The target, an acetolactate synthase from Pseudomonadota (possibly a single domain of it): MTKRSDDMHIINIVTRNSLRVLQRISGLFSRYSVNIDQMSIFSGHDGLSYFSVIVYSDDHSVQKLTNQLHKIVEVCDVRILNHKHF

The starting binder, a nanobody of 125 residues: EVQLVESGGGVVQPGRSLRLSCAASGFTLSKESMHWVRQAPGKGLEWIGNIFRNGNTAYNPSLKSLVTISRDDSTNTLYLQMNSLRAEDTAIYYCARSFFILGPSGGPELVIKSWGKGTLVTVSS

Here is the predicted structure of the unmutated complex.
């Protein structure tokens, strides 16, 4: 009972394939002190990488992180999905 | 109200090129991920490709050499250029406001927010 279900967010990130993009994404989570609960990654043959990152954090912190993720040059799209949408 | 209106379809001979248009209203096209999908007679939907907010494009690998997606922000219009058309390219073509997620099966899935009525392309002699 240490995690609130209302705080669960699924952050979906689509990027161009790059070794550095994983480092840049994880660095932002660390810089903003948002703990990654789970991360799934799929590297497509279409030149894209797809991330699904589960975090437990408040809406404000997640929105701030999402705004910064959009600024990474390799990042093509960022979407916030929460448990209410699934 | 969000609307997407496809145009430019018609009857075209094999080997020719065709450019489809999608006029968007009710939202700013360059702030969305925009996609083209098609449905051939008796078939399911097939993803053609997309253009992301940042201008990067991605294409279905089987169509990559035959298609190009672009947009004109000043007219809020999405385009699909198709080259070397074949009979199997006969389909209803739709533009869609949508985005990818990493689905529970471990691969990308397309979430469609809205789409147009479609425009019919018939490739025939």
């Amino acid at each position: 009972m240490t995690k609130r279900s209302d705080d669960m967010h699924i952050i979906n990130i689509v990027t161009r394939n790059s070794l550095r993009v994983l480092q840049r994404i994880s660095g932002l989570f660390s810089r903003y002190s948002v703990n990654i609960d789970q991360m799934s990654i799929f590297s497509g043959h279409d030149g894209l990488s797809y991330f699904s990152v589960i975090v437990y954090s408040d809406d404000h912190s997640v929105q701030k992180l999402t705004n910064q993720l959009h600024k990474i040059v390799e990042v093509c799209d960022v979407r916030i999905l929460n448990h209410k949408h699934f | 109200e969000v609307q997407l209106v496809e145009s430019g379809g018609g009857v075209v001979q094999p080997g020719r090129s065709l450019r489809l248009s999608c006029a968007a209203s009710g939202f700013t096209l360059s702030k969305e991920s925009m996609h083209w999908v098609r449905q051939a007679p008796g078939k399911g939907l097939e993803w053609i490709g997309n253009i992301f907010r940042n201008g990067n494009t991605a294409y279905n690998p089987s169509l990559k050499s035959l298609v190009t997606i672009s947009r004109d922000d000043s007219t809020n219009t999405l385009y699909l250029q198709m080259n070397s058309l074949r009979a199997e390219d006969t389909a209803i073509y739709y533009c869609a406001r949508s985005f990818f997620i990493l689905g529970p099966s471990g691969g990308p899935e397309l979430v469609i927010k809205s789409w147009g009525k479609g425009t019919l392309v018939t490739v025939s002699s």

Residues are numbered sequentially along each chain, not by an antibody scheme. All structures and outcomes here are computed predictions, and none has been tested by experiment.

The site lies mostly on the target's β-strands. From the binder's CDR2 loop, F52 rests on target V14, L48 and C76, and A58 also meets target L48. From CDR3, L102 lies against the target's S40–F42 and Y50–S52 stretches, with binder F100, I101 and P108 making contacts nearby. Target R79 has binder F99 against it and the similarly charged binder K113 close by. In the binder's framework, P61 touches H45 in a target loop.

Each design makes one mutation in the working design, which is the best-ranked sequence so far and, at first, the starting binder.

## Design 1: F52Y

F52Y gives a worse predicted binder. In CDR2, F52 sets its ring against target V14, L48 and C76, a largely nonpolar patch. Tyrosine adds only a hydroxyl, yet the binder can no longer be placed on the target with confidence. A buried hydroxyl needs both room and a hydrogen-bond partner, and this patch may not supply them. The working design keeps F52.

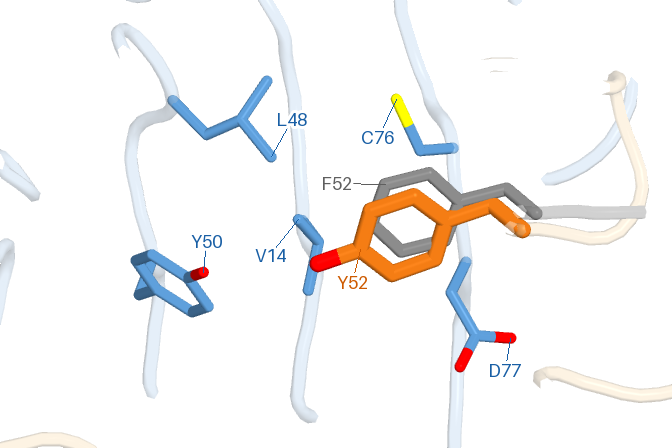
F52Y is shown with the old side chain in gray, the new one in orange, and target V14, L48, Y50, C76 and D77 in blue. Throughout, dashed lines are the polar contacts of just the one model drawn; the description keeps to bonds found in a majority of the models.

## Design 2: F99D

The binder is altered by F99D, and its predicted grip on the target loosens. F99, in CDR3, lies against target R79. Offering that arginine a negative charge looks sensible on paper, but the aspartate variant has no reliable pose. Arginine also has a flat face and a hydrocarbon stem for a ring to rest on, and that packing may be worth more here than an opposite charge. F99 stays.

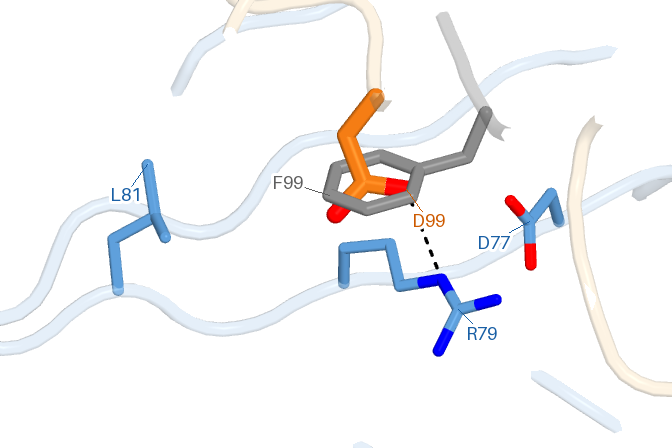
F99D is shown beside target D77, R79 and L81.

## Design 3: L102I

L102I seems to hurt predicted binding. This CDR3 leucine nestles against target S40, I41, F42, Y50, F51 and S52, while its backbone forms a hydrogen bond with target N12. With isoleucine, the binder's placement becomes uncertain. The two side chains are equal in size and similarly greasy, so shape is the likely issue: isoleucine branches nearer the backbone, which could disturb both the packing and the hydrogen bond. L102 is retained.

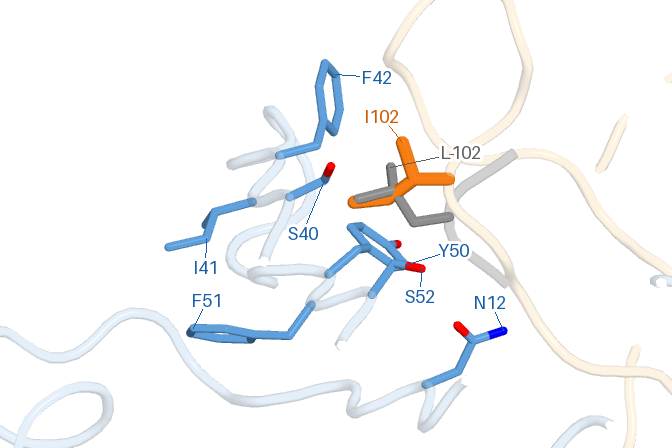
L102I is shown among target N12, S40, I41, F42, Y50, F51 and S52.

## Design 4: L29I

L29I brings essentially no change in predicted binding. Position 29 is in the binder's CDR1, and neither residue makes a lasting contact with the target. This is the same chemical swap as in design 3, which suggests that the cost of a conservative mutation depends on its surroundings. With no gain to adopt, the working design keeps L29.

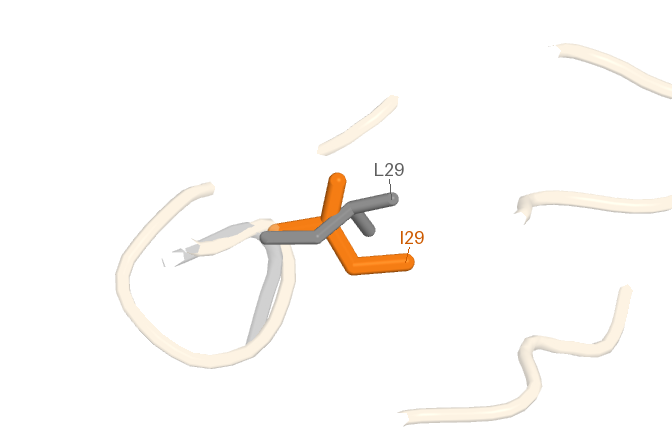
L29I is shown with no target residue near enough to be drawn.

## Design 5: F99W

The mutation F99W weakens the binder's modelled hold on the target. Where phenylalanine rests on target R79, tryptophan leaves no trustworthy arrangement of the complex. Being aromatic is evidently not enough at this position, and the larger double ring may fit poorly in the available space. The mutation is set aside.

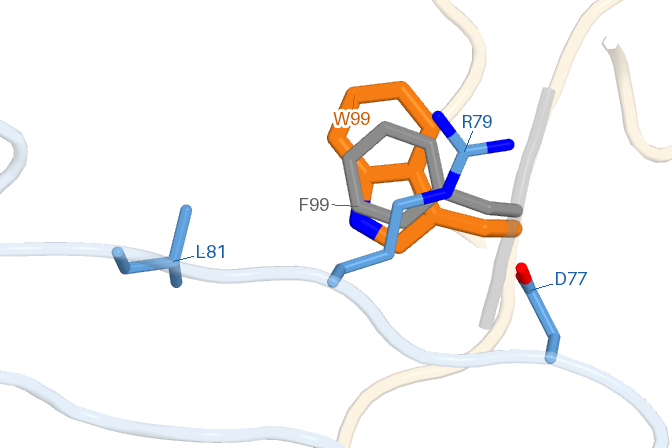
F99W is shown next to target D77, R79 and L81.

## Design 6: F99Y

F99Y seems not to matter for predicted binding. Tyrosine lies against target R79 just as phenylalanine does. Read alongside the aspartate and tryptophan results, this points to a preference for a single six-membered ring. The hydroxyl that is costly at binder position 52 is tolerated here, but it brings no clear benefit, and F99 remains.

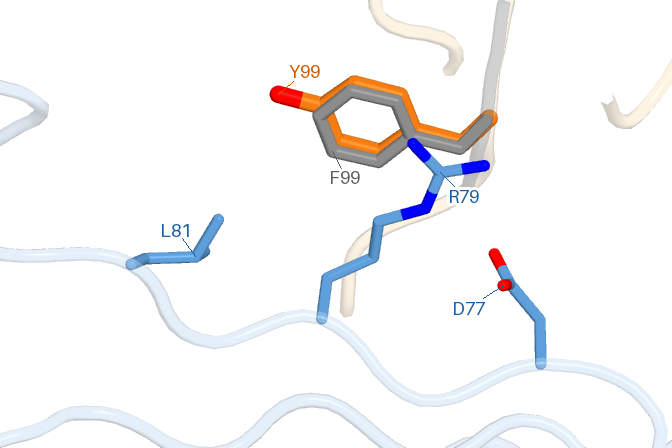
F99Y is shown with target D77, R79 and L81.

## Design 7: N56Y

N56Y makes a better predicted binder. The asparagine, in CDR2, only grazes target R16 and C76. Tyrosine settles against both and also reaches target L48, which binder F52 and A58 already touch. The likely gain is a wider patch of packing, as a broad ring spans a gap that the short amide leaves open. Tyrosine also suits a mixed surface, since it can cover nonpolar atoms while its tip stays comfortable near charge or water. N56Y enters the working design.

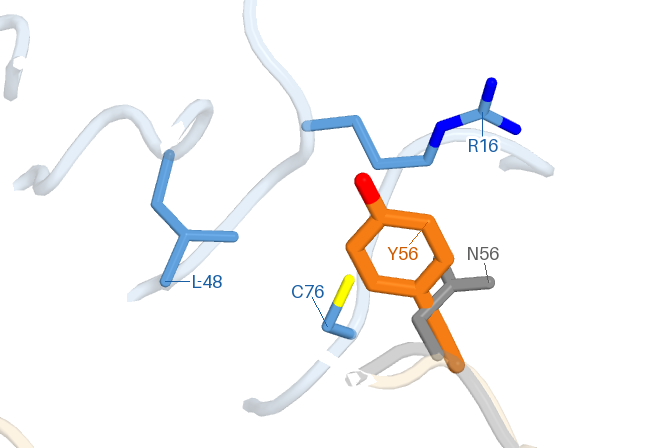
N56Y is shown beside target R16, L48 and C76.

## Design 8: P108W

With P108W, the binder's predicted grip becomes far looser. P108, in CDR3, sits against the rings of target F42 and Y50, and the tryptophan variant has no dependable pose. Proline packs well on aromatic faces and also restricts its own backbone. Tryptophan may therefore both crowd the contact and relax the loop, though this design cannot separate the two effects. P108 stays.

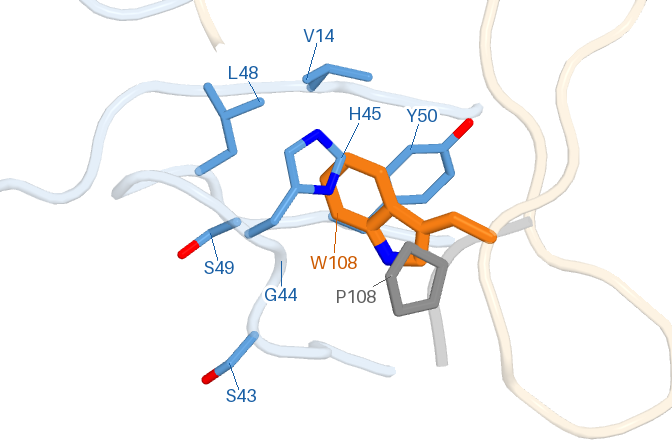
P108W is shown with nearby target residues, including V14, H45, L48 and Y50.

## Design 9: F100L

F100L appears to help predicted binding. At this CDR3 position, both residues touch target Y50 and make a backbone hydrogen bond to target N12. Elsewhere, binder P61 gains a contact with target D46, while binder N54 loses a hydrogen bond to the backbone of target V75. The smaller side chain may let the binder settle a little differently, but the contacts do not clearly explain the gain. F100L is carried forward with N56Y.

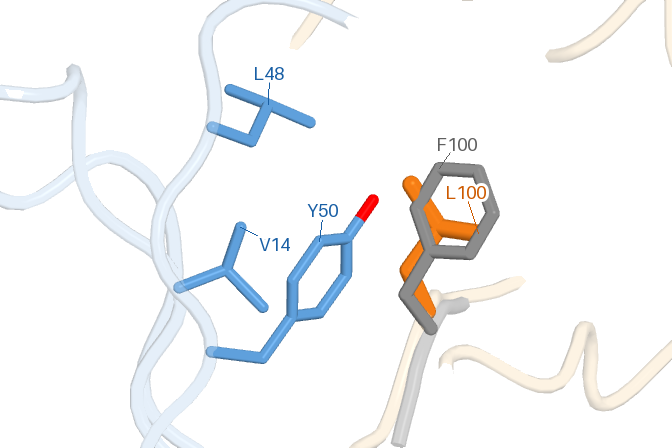
F100L is shown near target V14, L48 and Y50.

## Design 10: S98G

S98G yields a better binder in the prediction. The serine, in CDR3, only brushes target R79, and glycine has no consistent contact with the target, so no new interaction at this position accounts for the result. Glycine allows backbone angles that other residues disfavor, and it might help the loop seat the residues that follow. The working design now carries N56Y, F100L and S98G.

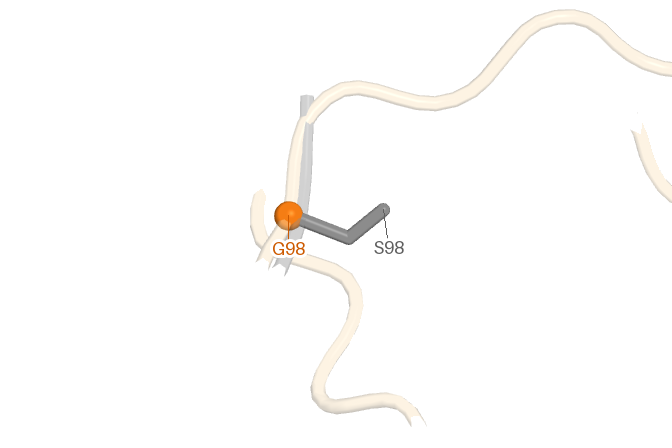
S98G is shown with no target residue within drawing range.

## Design 11: F52Y

F52Y is made again, now in the updated working design, and the modelled grip slackens greatly. Here binder F52 touches target D77 as well as V14, L48 and C76. With tyrosine, the complex once more lacks a reliable arrangement. The mutations adopted elsewhere do not rescue it, which supports the inference that this patch has no good place for a hydroxyl. F52 is kept.

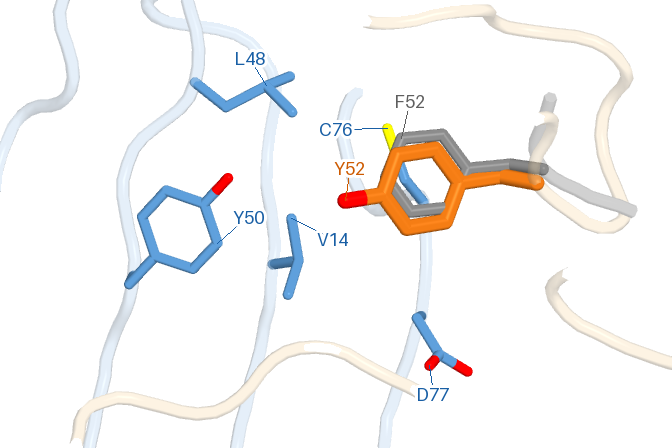
F52Y is shown among target V14, L48, Y50, C76 and D77.

## Design 12: F52V

F52V seems to hurt predicted binding badly. Valine preserves the nonpolar character of the position, but the contacts with target V14, L48, C76 and D77 give way to an uncertain pose. It is probably too short to cover the surface that the ring covers. Together with F52Y, this suggests a need for both phenylalanine's reach and its nonpolar tip. The working design is unchanged.

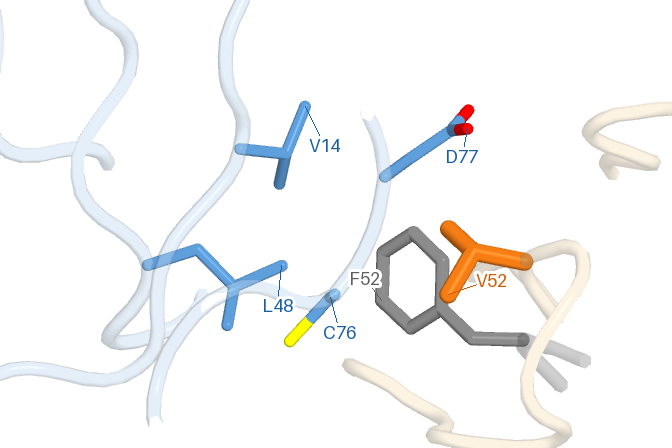
F52V is shown beside target V14, L48, C76 and D77.

## Design 13: Y59F

Y59F leaves predicted binding about where it is. This CDR2 residue makes only glancing contact with target D46, with or without its hydroxyl. The group therefore seems to contribute little to the interface, as is common at the rim of a site. The working design keeps Y59.

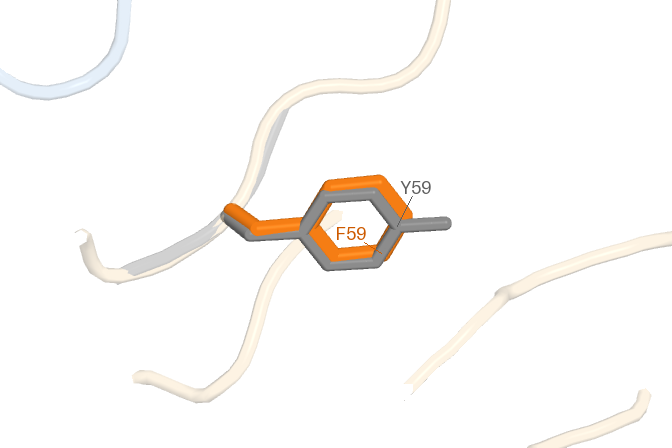
Y59F is shown without any target residue close enough to appear.

## Design 14: F99S

The binder is altered by F99S, and its predicted hold becomes much weaker. In the working design, F99 lies against target R79 and L81. Serine trades that packing for a hydrogen bond to R79, and binder N54 regains its bond to the backbone of target V75. However, binder W47 and P61 both lose contact with target D46, and binder L100 loses its backbone hydrogen bond to target N12.

New hydrogen bonds are thus no guarantee of a better design. The scattered losses suggest that the ring at position 99 helps set the orientation of the whole binder. F99 stays.

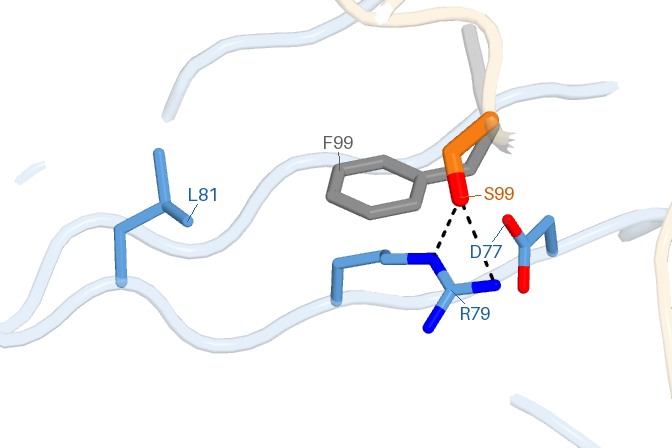
F99S is shown near target D77, R79 and L81.

## Design 15: P108Y

P108Y looks very harmful to predicted binding. One might expect tyrosine to stack with target F42 and Y50, the rings that proline touches, but no convincing pose emerges. As with tryptophan, the likely causes are excess bulk, the loss of proline's hold on the loop's shape, or both. P108 is retained.

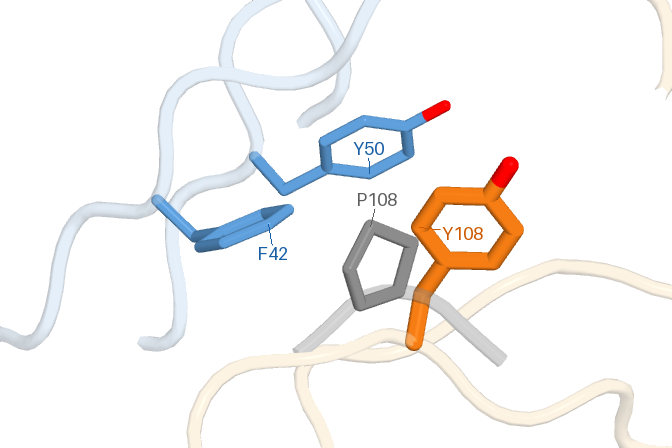
P108Y is shown next to target F42 and Y50.

## Design 16: F99Y

F99Y, repeated in the current working design, gives no appreciable change in predicted binding. Tyrosine keeps the contact with target R79 but lacks the one that phenylalanine now makes with target L81. This suggests that a ring against R79 is the main contribution of the position, with L81 secondary. F99Y is not carried forward.

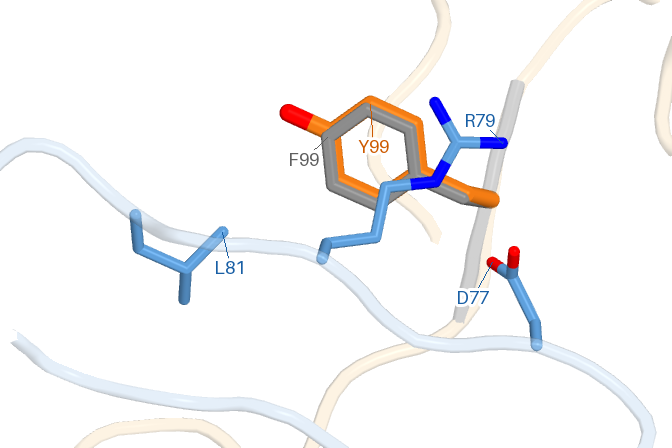
F99Y is shown alongside target D77, R79 and L81.

## What the predictions favor

The best of the series is design 10, which combines N56Y, S98G and F100L. It ranks far above the starting binder, and its interface is predicted with confidence.

Its sequence: EVQLVESGGGVVQPGRSLRLSCAASGFTLSKESMHWVRQAPGKGLEWIGNIFRNGYTAYNPSLKSLVTISRDDSTNTLYLQMNSLRAEDTAIYYCARGFLILGPSGGPELVIKSWGKGTLVTVSS

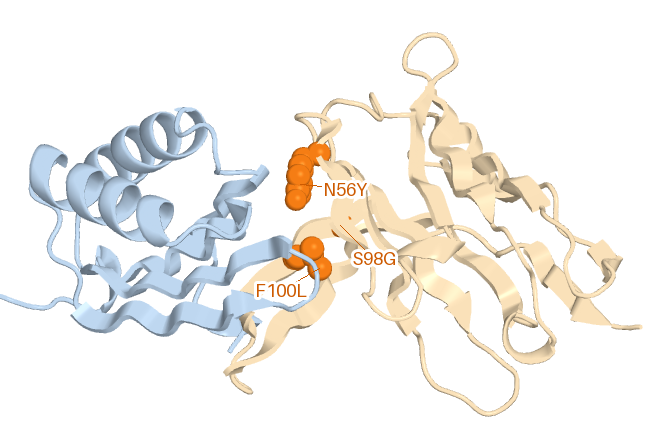
The whole final complex is shown with the target in pale blue, the binder in pale orange, and the side chains that differ from the start as orange spheres.

In CDR2, the predictions favor aromatic cover for the patch around target L48 and C76. Binder position 52 does best with phenylalanine, which also meets target V14 and D77, and position 56 does better with a tyrosine that lies along target R16. Binder A58 adds to this patch, while framework residues W47 and P61 rest on the target loop that holds H45 and D46.

In CDR3, they favor closely fitted shapes: leucine at 102 against the target strands bearing F42 and Y50, proline at 108 on those same rings, and phenylalanine or tyrosine at 99 against target R79. Leucine is preferred to phenylalanine at 100, and glycine to serine at 98, for reasons the contacts leave open. The backbones of binder L100 and L102 both form hydrogen bonds with target N12.

The predictions argue against a hydroxyl or a short side chain at binder position 52, branching next to the backbone at 102, large aromatics at 108, and small polar, acidic or oversized residues at 99. Conservative swaps at 29 and 59 make little difference. Overall, they favor preserving the snug nonpolar contacts and adding packing where a side chain, like the original N56, only just reaches the target.